# Substitutions in an antibody Fv against an Alteromonadales toxin

The target, a toxin from Alteromonadales: MSEYTLSNRAVDDLTRIYQYTVADFGIEQADAYLNGMQECFNLLASKPKIANNVTDIRAGYLRYLYRKHSIFFKVRTKDIFIVRVLHQQMKYELHLTS

The starting Fv, numbered sequentially along each chain: VH: QVQLVQSGAEVKKPGSSVKVSCKASGYTIFTSQMHWVRQAPGQGLEWIGYILLIFEEKEYNQKFKDKATITADESTNTAYMELSSLRSEDTAVYYCARLRNGALYWGQGTLVTVSS VL: DIQMTQSPSTLSASVGDRVTITCSASSSVSSVHWYQQKPGKAPKLLIYTTSNLESGVPARFSGSGSGTEFTLTISSLQPDDFATYYCHQTNNDYSTFGQGTKVEVK

The predicted pose of the binder on its target:
Amino acid sequence: MSEYTLSNRAVDDLTRIYQYTVADFGIEQADAYLNGMQECFNLLASKPKIANNVTDIRAGYLRYLYRKHSIFFKVRTKDIFIVRVLHQQMKYELHLTS
Amino acid sequence: QVQLVQSGAEVKKPGSSVKVSCKASGYTIFTSQMHWVRQAPGQGLEWIGYILLIFEEKEYNQKFKDKATITADESTNTAYMELSSLRSEDTAVYYCARLRNGALYWGQGTLVTVSS
Amino acid sequence: DIQMTQSPSTLSASVGDRVTITCSASSSVSSVHWYQQKPGKAPKLLIYTTSNLESGVPARFSGSGSGTEFTLTISSLQPDDFATYYCHQTNNDYSTFGQGTKVEVK
């Protein structure tokens, strides 16, 4: 029984993802995408070590790429805490060149 | 080239507030911690807190929890620190600093002078 | 809360001297960072992650240590090296600085 908890901001992120996906691809595709993401959350809760550390951003946080979105989370005593779900093309992945 | 450029020196009366800005260039503040550190005249370095926008995280030194408010604006790539209820002992140079590999890379500092 | 204690607080030295500054942590830390500060200037990173020399920093600076004891060494002090030096750690979510070591002309 894998457990995960969504932050309030992660719930907002998922809501926006659903809305975008419905607008672009319809309800069936949006439902499938979010169901797959929920399965991914359960996988991460059971096997958090498949994710990558993001210590350059913040120690103790992990990142996992699910299709077009990065799932950011941390491991807690009884669950994983999903902090953000951000599109892979957000500026967090694109750094300003020096 | 990474740069942190802070707003200019301020002279304030006791009881007022001040907001110091820190404009970053050469990187995005969205995924980087921005720290604030103060140095009173003739004193050492004192950590105030940080902000990390991607996770909506802020942490404060307990000493400054009711004194300082750290914010940031991703669209202008600028961090801010506001000090409230200023007193003469708040006279110090205030630095912003980017965290990278656990180490700090500093802005030029902002002198805040609180005098009657 | 990890406290960082530097020794000595003040050090009088001459050009050419070997200078050693120590930093002791109240509990084990993974690494420390070292900064140089001159009057009226911001701190400048010298050494990160205990022993890595920051770009543009002269090779006479070196760092070492582990656990609770760390050192900054200047192999042959130069006129530009009279300054105050700080050690720093960032364990978890909290930064702590040593109180500083002033290196001044003998």
């Amino acid at each position: 029984m894998s457990e995960y908890t969504l932050s309030n901001r992660a719930v907002d992120d998922l809501t926006r993802i659903y809305q975008y996906t419905v607008a672009d691809f319809g309800i069936e595709q949006a439902d499938a995408y979010l169901n797959g993401m929920q399965e991914c959350f359960n996988l991460l809760a059971s096997k958090p070590k498949i994710a990558n550390n993001v210590t350059d951003i913040r120690a103790g946080y992990l990142r996992y790429l699910y299709r077009k979105h990065s799932i950011f989370f941390k491991v807690r005593t009884k669950d994983i805490f999903i902090v953000r779900v951000l599109h892979q093309q957000m500026k967090y992945e694109l750094h300003l060149t020096s | 080239q990474v740069q942190l450029v802070q707003s200019g020196a301020e002279v304030k009366k006791p009881g007022s507030s001040v907001k110091v800005s820190c404009k970053a260039s050469g990187y995005t503040i969205f995924t980087s911690q921005m720290h604030w550190v103060r140095q009173a005249p003739g004193q050492g370095l004192e950590w105030i807190g940080y902000i990390l926008l991607i996770f909506e995280e802020k942490e404060y030194n307990q000493k400054f929890k009711d004194k300082a408010t750290i914010t940031a604006d991703e669209s202008t790539n600028t961090a801010y620190m506001e000090l409230s209820s200023l007193r003469s002992e708040d006279t110090a140079v205030y630095y912003c600093a980017r965290l990278r590999n656990g180490a700090l890379y500093w802005g030029q500092g902002t002198l805040v002078t609180v005098s009657s | 809360d990890i406290q960082m204690t530097q020794s000595p607080s003040t050090l009088s030295a001459s050009v050419g001297d070997r200078v050693t500054i120590t930093c002791s942590a109240s509990s084990s830390v993974s690494s420390v960072h070292w900064y140089q500060q001159k009057p009226g200037k911001a701190p400048k990173l010298l050494i990160y992650t205990t022993s890595n020399l920051e770009s543009g920093v002269p090779a006479r600076f070196s760092g070492s240590g582990s656990g609770t004891e760390f050192t900054l060494t200047i192999s042959s002090l130069q006129p530009d090296d009279f300054a105050t030096y700080y050690c720093h750690q960032t364990n978890n979510d909290y930064s702590t600085f040593g109180q500083g070591t002033k290196v001044e002309v003998k």

All structures and binding effects described here were predicted by computation, not measured in experiments.

## Heavy L to G at position 52, I to F at 54 and F to M at 55; light N to Y at 92

This design was predicted to be affinity-lowering relative to the starting Fv, which served as the template. In the template, heavy L52 lay against target I57 and R58, heavy I54 against target F72 and L86, and heavy F55 among target I57, R58, Y61, F72 and V83. Light N92 only grazed target R58. The variant could not be placed reliably on the toxin. Reshaping so much of the hydrophobic CDR-H2 surface probably spoiled the fit, although no single substitution could be blamed.

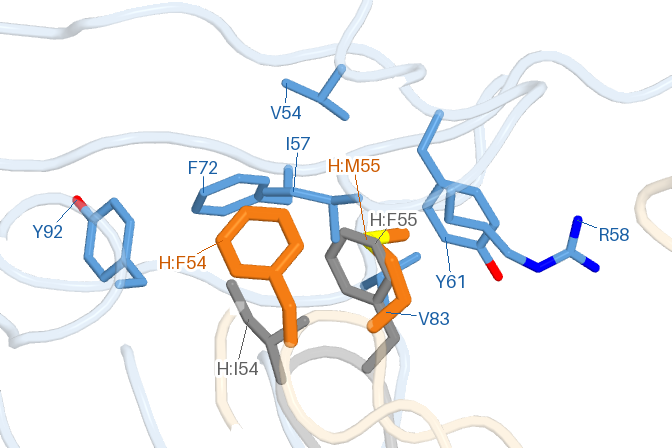
Heavy F to M at 55 and I to F at 54, overlaid on the earlier pose near target I57, Y61 and F72, with old side chains gray, new ones orange and target residues blue. These views use one predicted model apiece and draw its polar contacts as dashes; the discussion ignores those that don't recur across predictions.

## Heavy G to F at position 26, T to L at 31 and E to D at 56; light N to Y at 92

Once these substitutions were in the sequence, predicted affinity was lower. Heavy T31 had rested on target I57 and Y92, and heavy E56 had formed a salt bridge with target R9, while heavy G26 and light N92 were peripheral. The shorter aspartate may have reached R9 less easily, or the added bulk may have crowded the interface. Without a dependable model of the complex, the cause remained open.

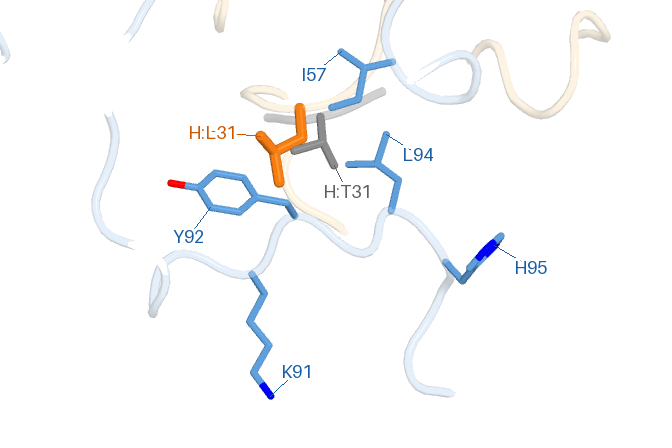
Heavy T to L at 31, with target I57, Y92 and L94.

## Heavy Y to F at position 27, T to A at 31, I to V at 54 and F to M at 55

For the Fv in complex with the toxin, this combination was modelled as an affinity-reducing change. Heavy Y27 had made no persistent contact, but the other substitutions all shrank side chains that touched the target. The binding arrangement became uncertain, plausibly because less nonpolar surface remained to cover target I57, F72 and L86.

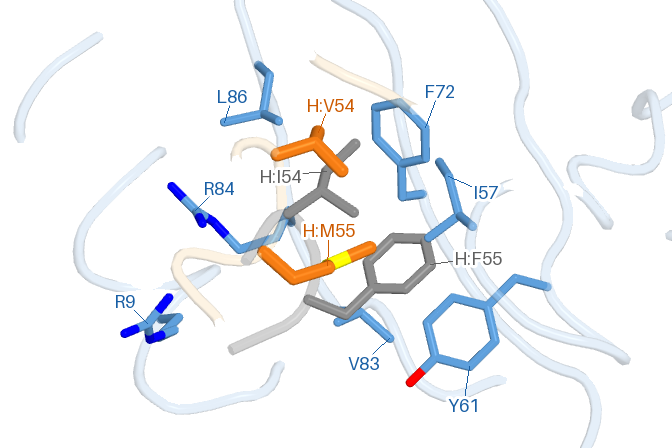
Heavy F to M at 55 and I to V at 54, with target I57, F72 and L86.

## Heavy Y to W at position 50

The Y to W variant was predicted to be strongly affinity-enhancing, and it became the template. In CDR-H2, heavy Y50 had only brushed target R58, whereas W50 packed against it. A broad indole ring suits the flat, positively charged end of an arginine, which likely explained the gain. Elsewhere, heavy F30 picked up contact with target M90, and heavy Q33 lost its hydrogen bond to the target I57 backbone.

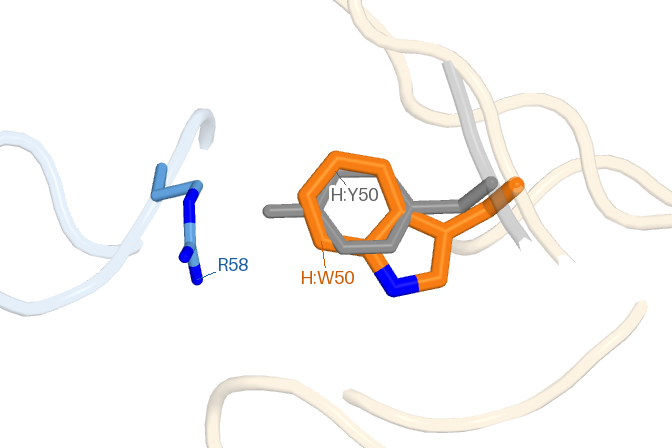
Heavy Y to W at 50, with target R58.

## Heavy F to A at position 55

With alanine at position 55, computed affinity was much lower. The phenyl ring had bridged target loop residues I57, R58 and Y61 and strand residues F72 and V83. A methyl group could not span that space, and no credible complex emerged, suggesting that heavy F55 was an anchor.

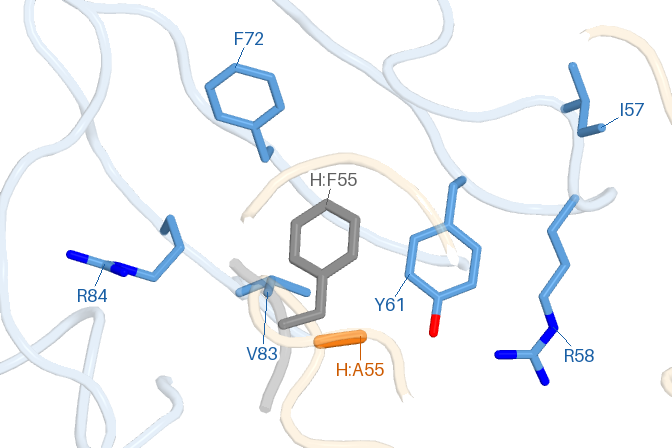
Heavy F to A at 55, with target I57, Y61, F72 and V83.

## Heavy E to A at position 57

In the complex, E to A was predicted to reduce affinity. Heavy E57 had packed on target R58, formed a salt bridge with it and hydrogen-bonded to target Y61. Alanine kept only a glancing contact with R58. Heavy Q33 recovered its bond to the target I57 backbone, but this apparently did not offset the lost polar interactions.

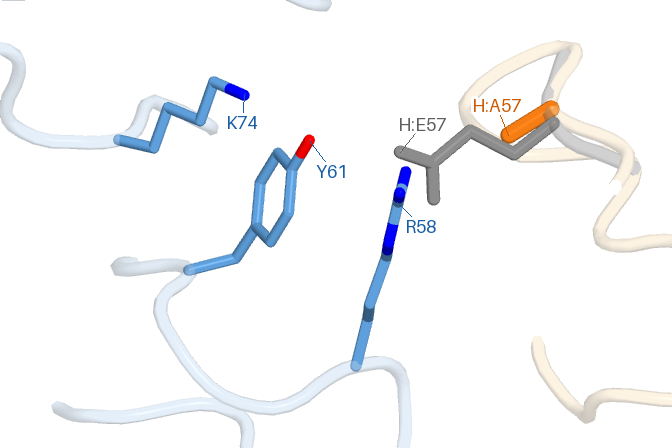
Heavy E to A at 57, with target R58 and Y61.

## Heavy I to F at position 54

The I to F variant was predicted to be strongly affinity-lowering. Heavy I54 had fitted against target F72 and L86 while its backbone hydrogen-bonded to target R84. With phenylalanine, the model found no convincing placement. Both residues are hydrophobic, so the likely problem was the size and shape of the ring.

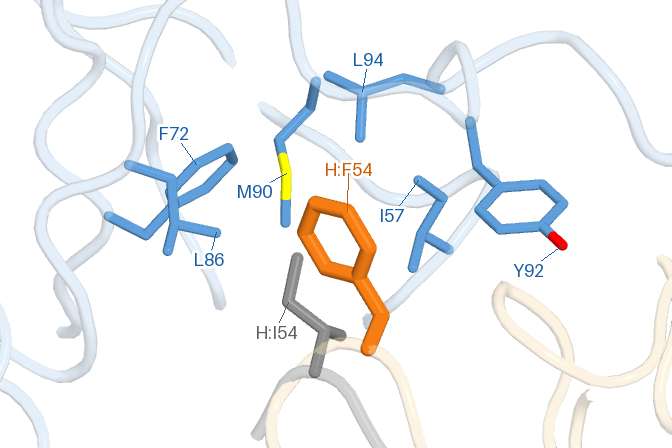
Heavy I to F at 54, with target I57, F72 and L86.

## Heavy L to Y at position 52, E to Q at 57 and N to D at 101; light N to A at 92

Once these substitutions were present, expected affinity fell sharply. Heavy L52, heavy E57 and the backbone of light N92 had all engaged target R58, while heavy N101 had no lasting contact. The variant had no well-defined binding mode. Tyrosine may have been too large for the space beside target I57 and R58, but its effect was not isolated.

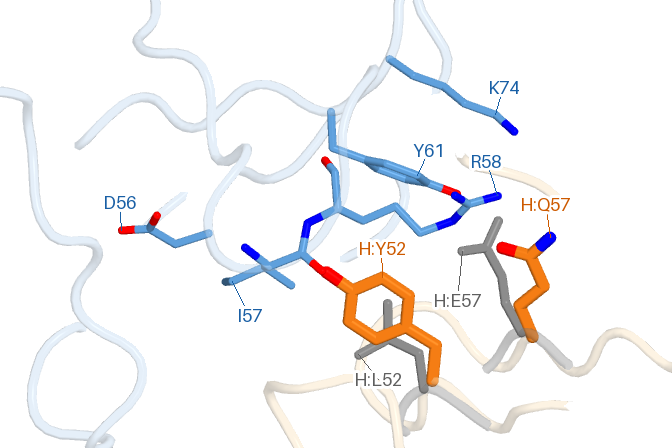
Heavy E to Q at 57 and L to Y at 52, overlaid on the earlier pose near target I57, R58 and Y61.

## Heavy E to Q at position 57

For the bound Fv, E to Q alone was modelled as an affinity-enhancing change, and this design became the template. Glutamine gave up the salt bridge but packed on target R58 and hydrogen-bonded to both R58 and Y61. Heavy Q33 regained its bond to the target I57 backbone, the heavy N101 backbone bonded to target D56, and light D93 packed on target R58. Taken with the alanine result, this suggested that reach and hydrogen bonding mattered more here than charge.

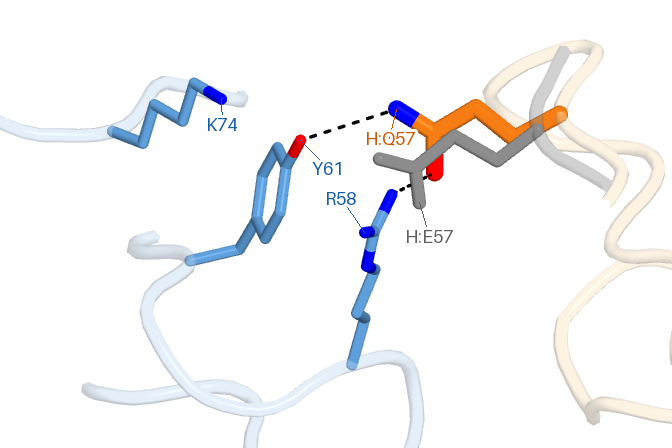
Heavy E to Q at 57, with target R58 and Y61.

## Heavy F to L at position 30

The F to L variant was predicted to be affinity-lowering. In CDR-H1, heavy F30 had rested on target L86, whereas leucine merely skimmed target M90. The Fv shifted on the toxin, and the contacts just gained by heavy Q33, heavy N101 and light D93 disappeared. The aromatic ring may therefore have helped to set the orientation of the whole binder.

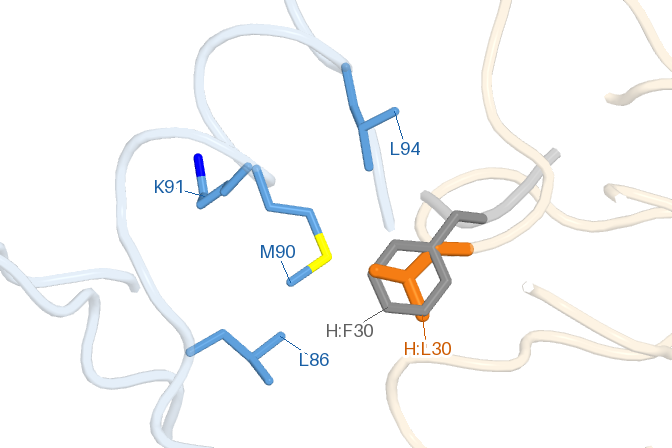
Heavy F to L at 30, with target L86 and M90.

## Heavy L to R at position 99

With arginine at position 99, predicted affinity was lower. Heavy L99, in CDR-H3, had no consistent contact with the toxin, while R99 hydrogen-bonded to the backbone of target T55 and D56. The contacts did not explain the decline, although partly burying a charge can cost more than new bonds repay.

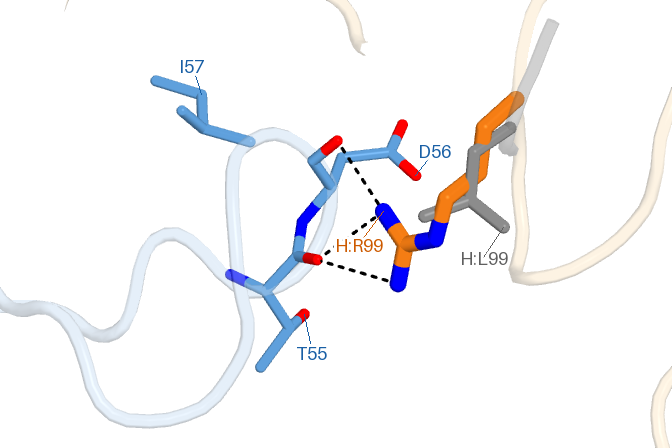
Heavy L to R at 99, with target T55, D56 and I57.

## Heavy T to N at position 31, Q to E at 57, L to R at 99 and N to R at 101

In the complex, this combination was predicted to enhance affinity, and it was carried forward as the template. Heavy N31 touched target I57 and E93 lightly, where threonine had packed on I57. Heavy E57 restored the salt bridge to target R58, heavy R99 bonded to the backbone of target T55 and D56, and heavy R101 kept the backbone bond to D56. Heavy F55 added packing on target R58, and light D93 moved its packing from R58 to target A59, also bonding to that residue's backbone. Heavy E56 stopped packing on target R9.

Arginines near the acidic target D56 may have improved charge complementarity, but no substitution could be credited individually. Heavy R99 had been unfavorable alone and heavy E57 had earlier trailed glutamine, so their value may have depended on context.

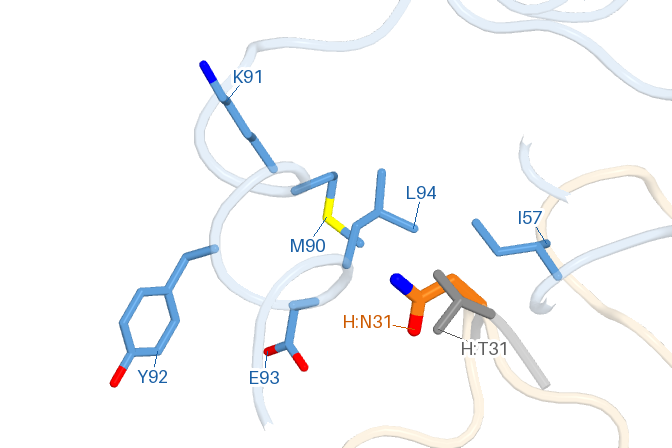
Heavy T to N at 31, with target I57, Y92 and E93.

## Heavy F to Y at position 30

The F to Y variant was predicted to be roughly affinity-preserving, and the template was retained. Tyrosine made only faint contact with target R84 and L86, where phenylalanine had packed on L86, and heavy I54 lost its packing on target F72. These losses did not account for the neutral result, but the contrast with leucine suggested a preference for an aromatic ring.

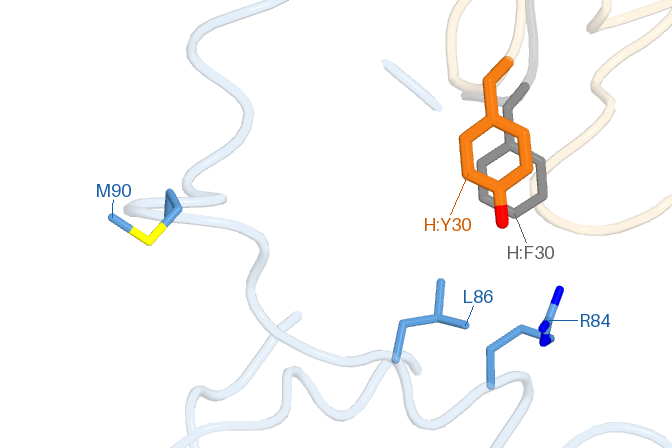
Heavy F to Y at 30, with target R84, L86 and M90.

## Heavy F to L at position 55

Once leucine occupied position 55, computed affinity was far lower. It still met target R58, Y61, F72 and V83 but no longer reached target I57 or R84. New packing by heavy E56 on target R9 and heavy E57 on target Y61 did not compensate. The site appeared to need the breadth of a ring as well as hydrophobicity.

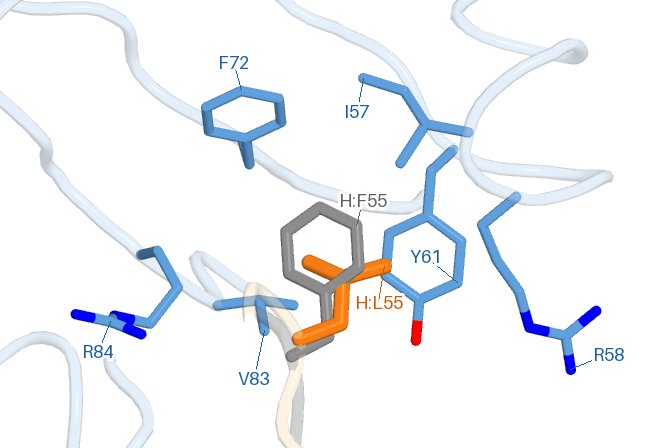
Heavy F to L at 55, with target I57, Y61, F72 and R84.

## Heavy T to Y at position 28, N to M at 31, F to Y at 55 and R to N at 101

For the bound Fv, this set was modelled as a strongly affinity-reducing change. Heavy Y28 gained packing on target L94, and heavy M31 on target F72. Heavy Y55 kept the partners of phenylalanine, and heavy N101 kept the backbone bond to target D56. The contacts thus offered no explanation. A buried hydroxyl at 55 or the lost charge at 101 might have contributed.

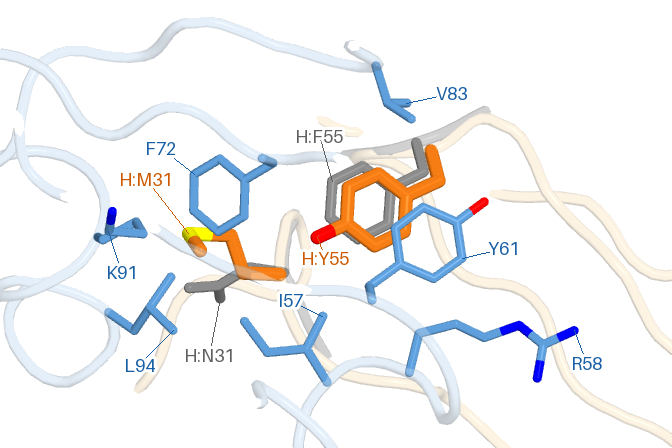
Heavy F to Y at 55 and N to M at 31, with target I57, F72 and V83.

## Heavy N to T at position 31, W to Y at 50 and R to K at 100; light D to N at 93

This design was predicted to be strongly affinity-lowering. Heavy T31 packed on target I57 again, and heavy K100 grazed target D56 as arginine had. Heavy Y50, however, lost the close contact with target R58. Light N93 packed on R58, as heavy E57 now did, but lacked the salt bridge of D93 and its contacts with target A59. A weaker hold on R58 was the likely cause, consistent with the earlier gain from tryptophan alone.

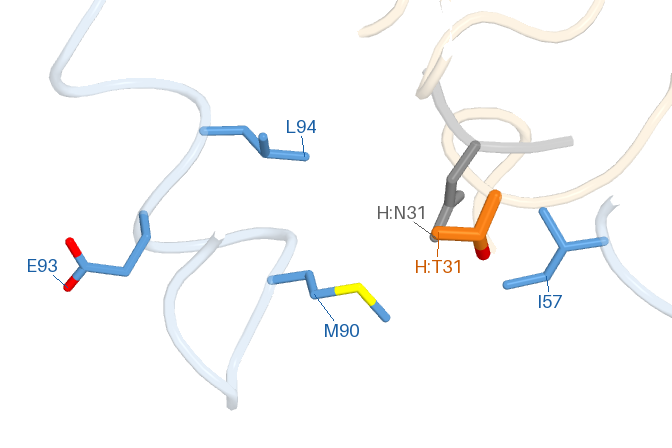
Heavy N to T at 31, with target I57, M90 and E93.

## Heavy F to D at position 55

With aspartate at position 55, expected affinity was much lower, and the complex could not be modelled with confidence. A short, charged side chain probably could not replace the ring against target I57, F72 and V83, even with target R58 and R84 nearby.

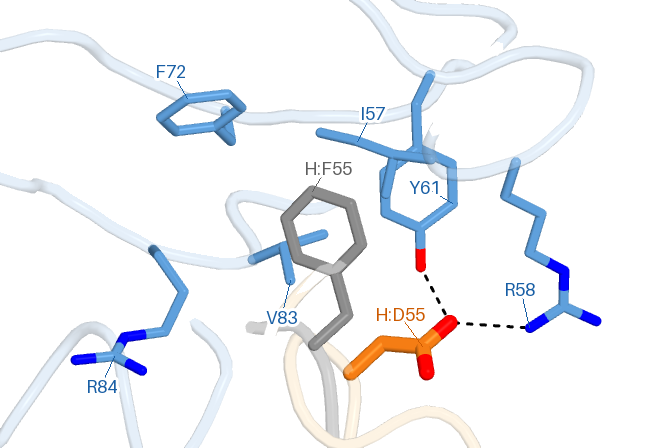
Heavy F to D at 55, with target I57, R58, F72 and R84.

## What the predictions favored for this target

The best design differed from the start in the heavy chain, by T to N at position 31, Y to W at 50, L to R at 99 and N to R at 101. Its predicted affinity was far higher, and its interface was modelled with confidence.

Its sequence was: VH: QVQLVQSGAEVKKPGSSVKVSCKASGYTIFNSQMHWVRQAPGQGLEWIGWILLIFEEKEYNQKFKDKATITADESTNTAYMELSSLRSEDTAVYYCARRRRGALYWGQGTLVTVSS VL: DIQMTQSPSTLSASVGDRVTITCSASSSVSSVHWYQQKPGKAPKLLIYTTSNLESGVPARFSGSGSGTEFTLTISSLQPDDFATYYCHQTNNDYSTFGQGTKVEVK

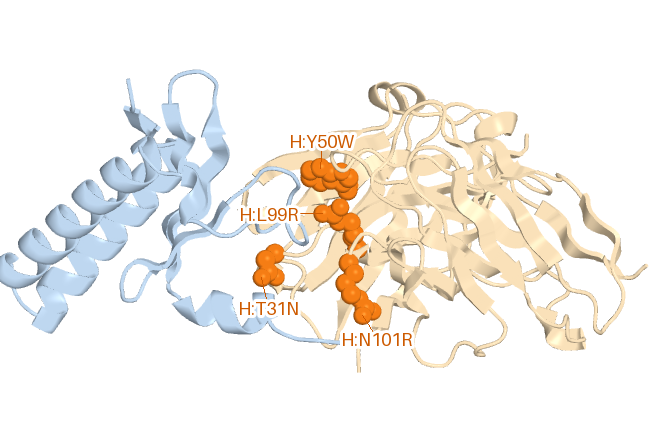
The final complex, with the target pale blue, the binder pale orange and side chains that differ from the start as orange spheres.

The predictions favored a closely fitted hydrophobic core: phenylalanine at heavy 55 among target I57, Y61, F72 and V83, isoleucine at heavy 54 against target F72 and L86, and an aromatic ring at heavy 30 near L86. They also favored enclosing target R58 with tryptophan at heavy 50 and a long polar residue, glutamate or glutamine, at heavy 57, supported by heavy L52 and the acidic light D93. At the rim, heavy E56 paired with target R9, while heavy Q33, R99 and R101 bonded to the target loop from T55 to I57, though the arginines were favored only as part of a combination.

The changes to avoid, according to the predictions, were a smaller or charged side chain at heavy 55, a bulky ring at heavy 54, leucine at heavy 30 and truncation of heavy 57.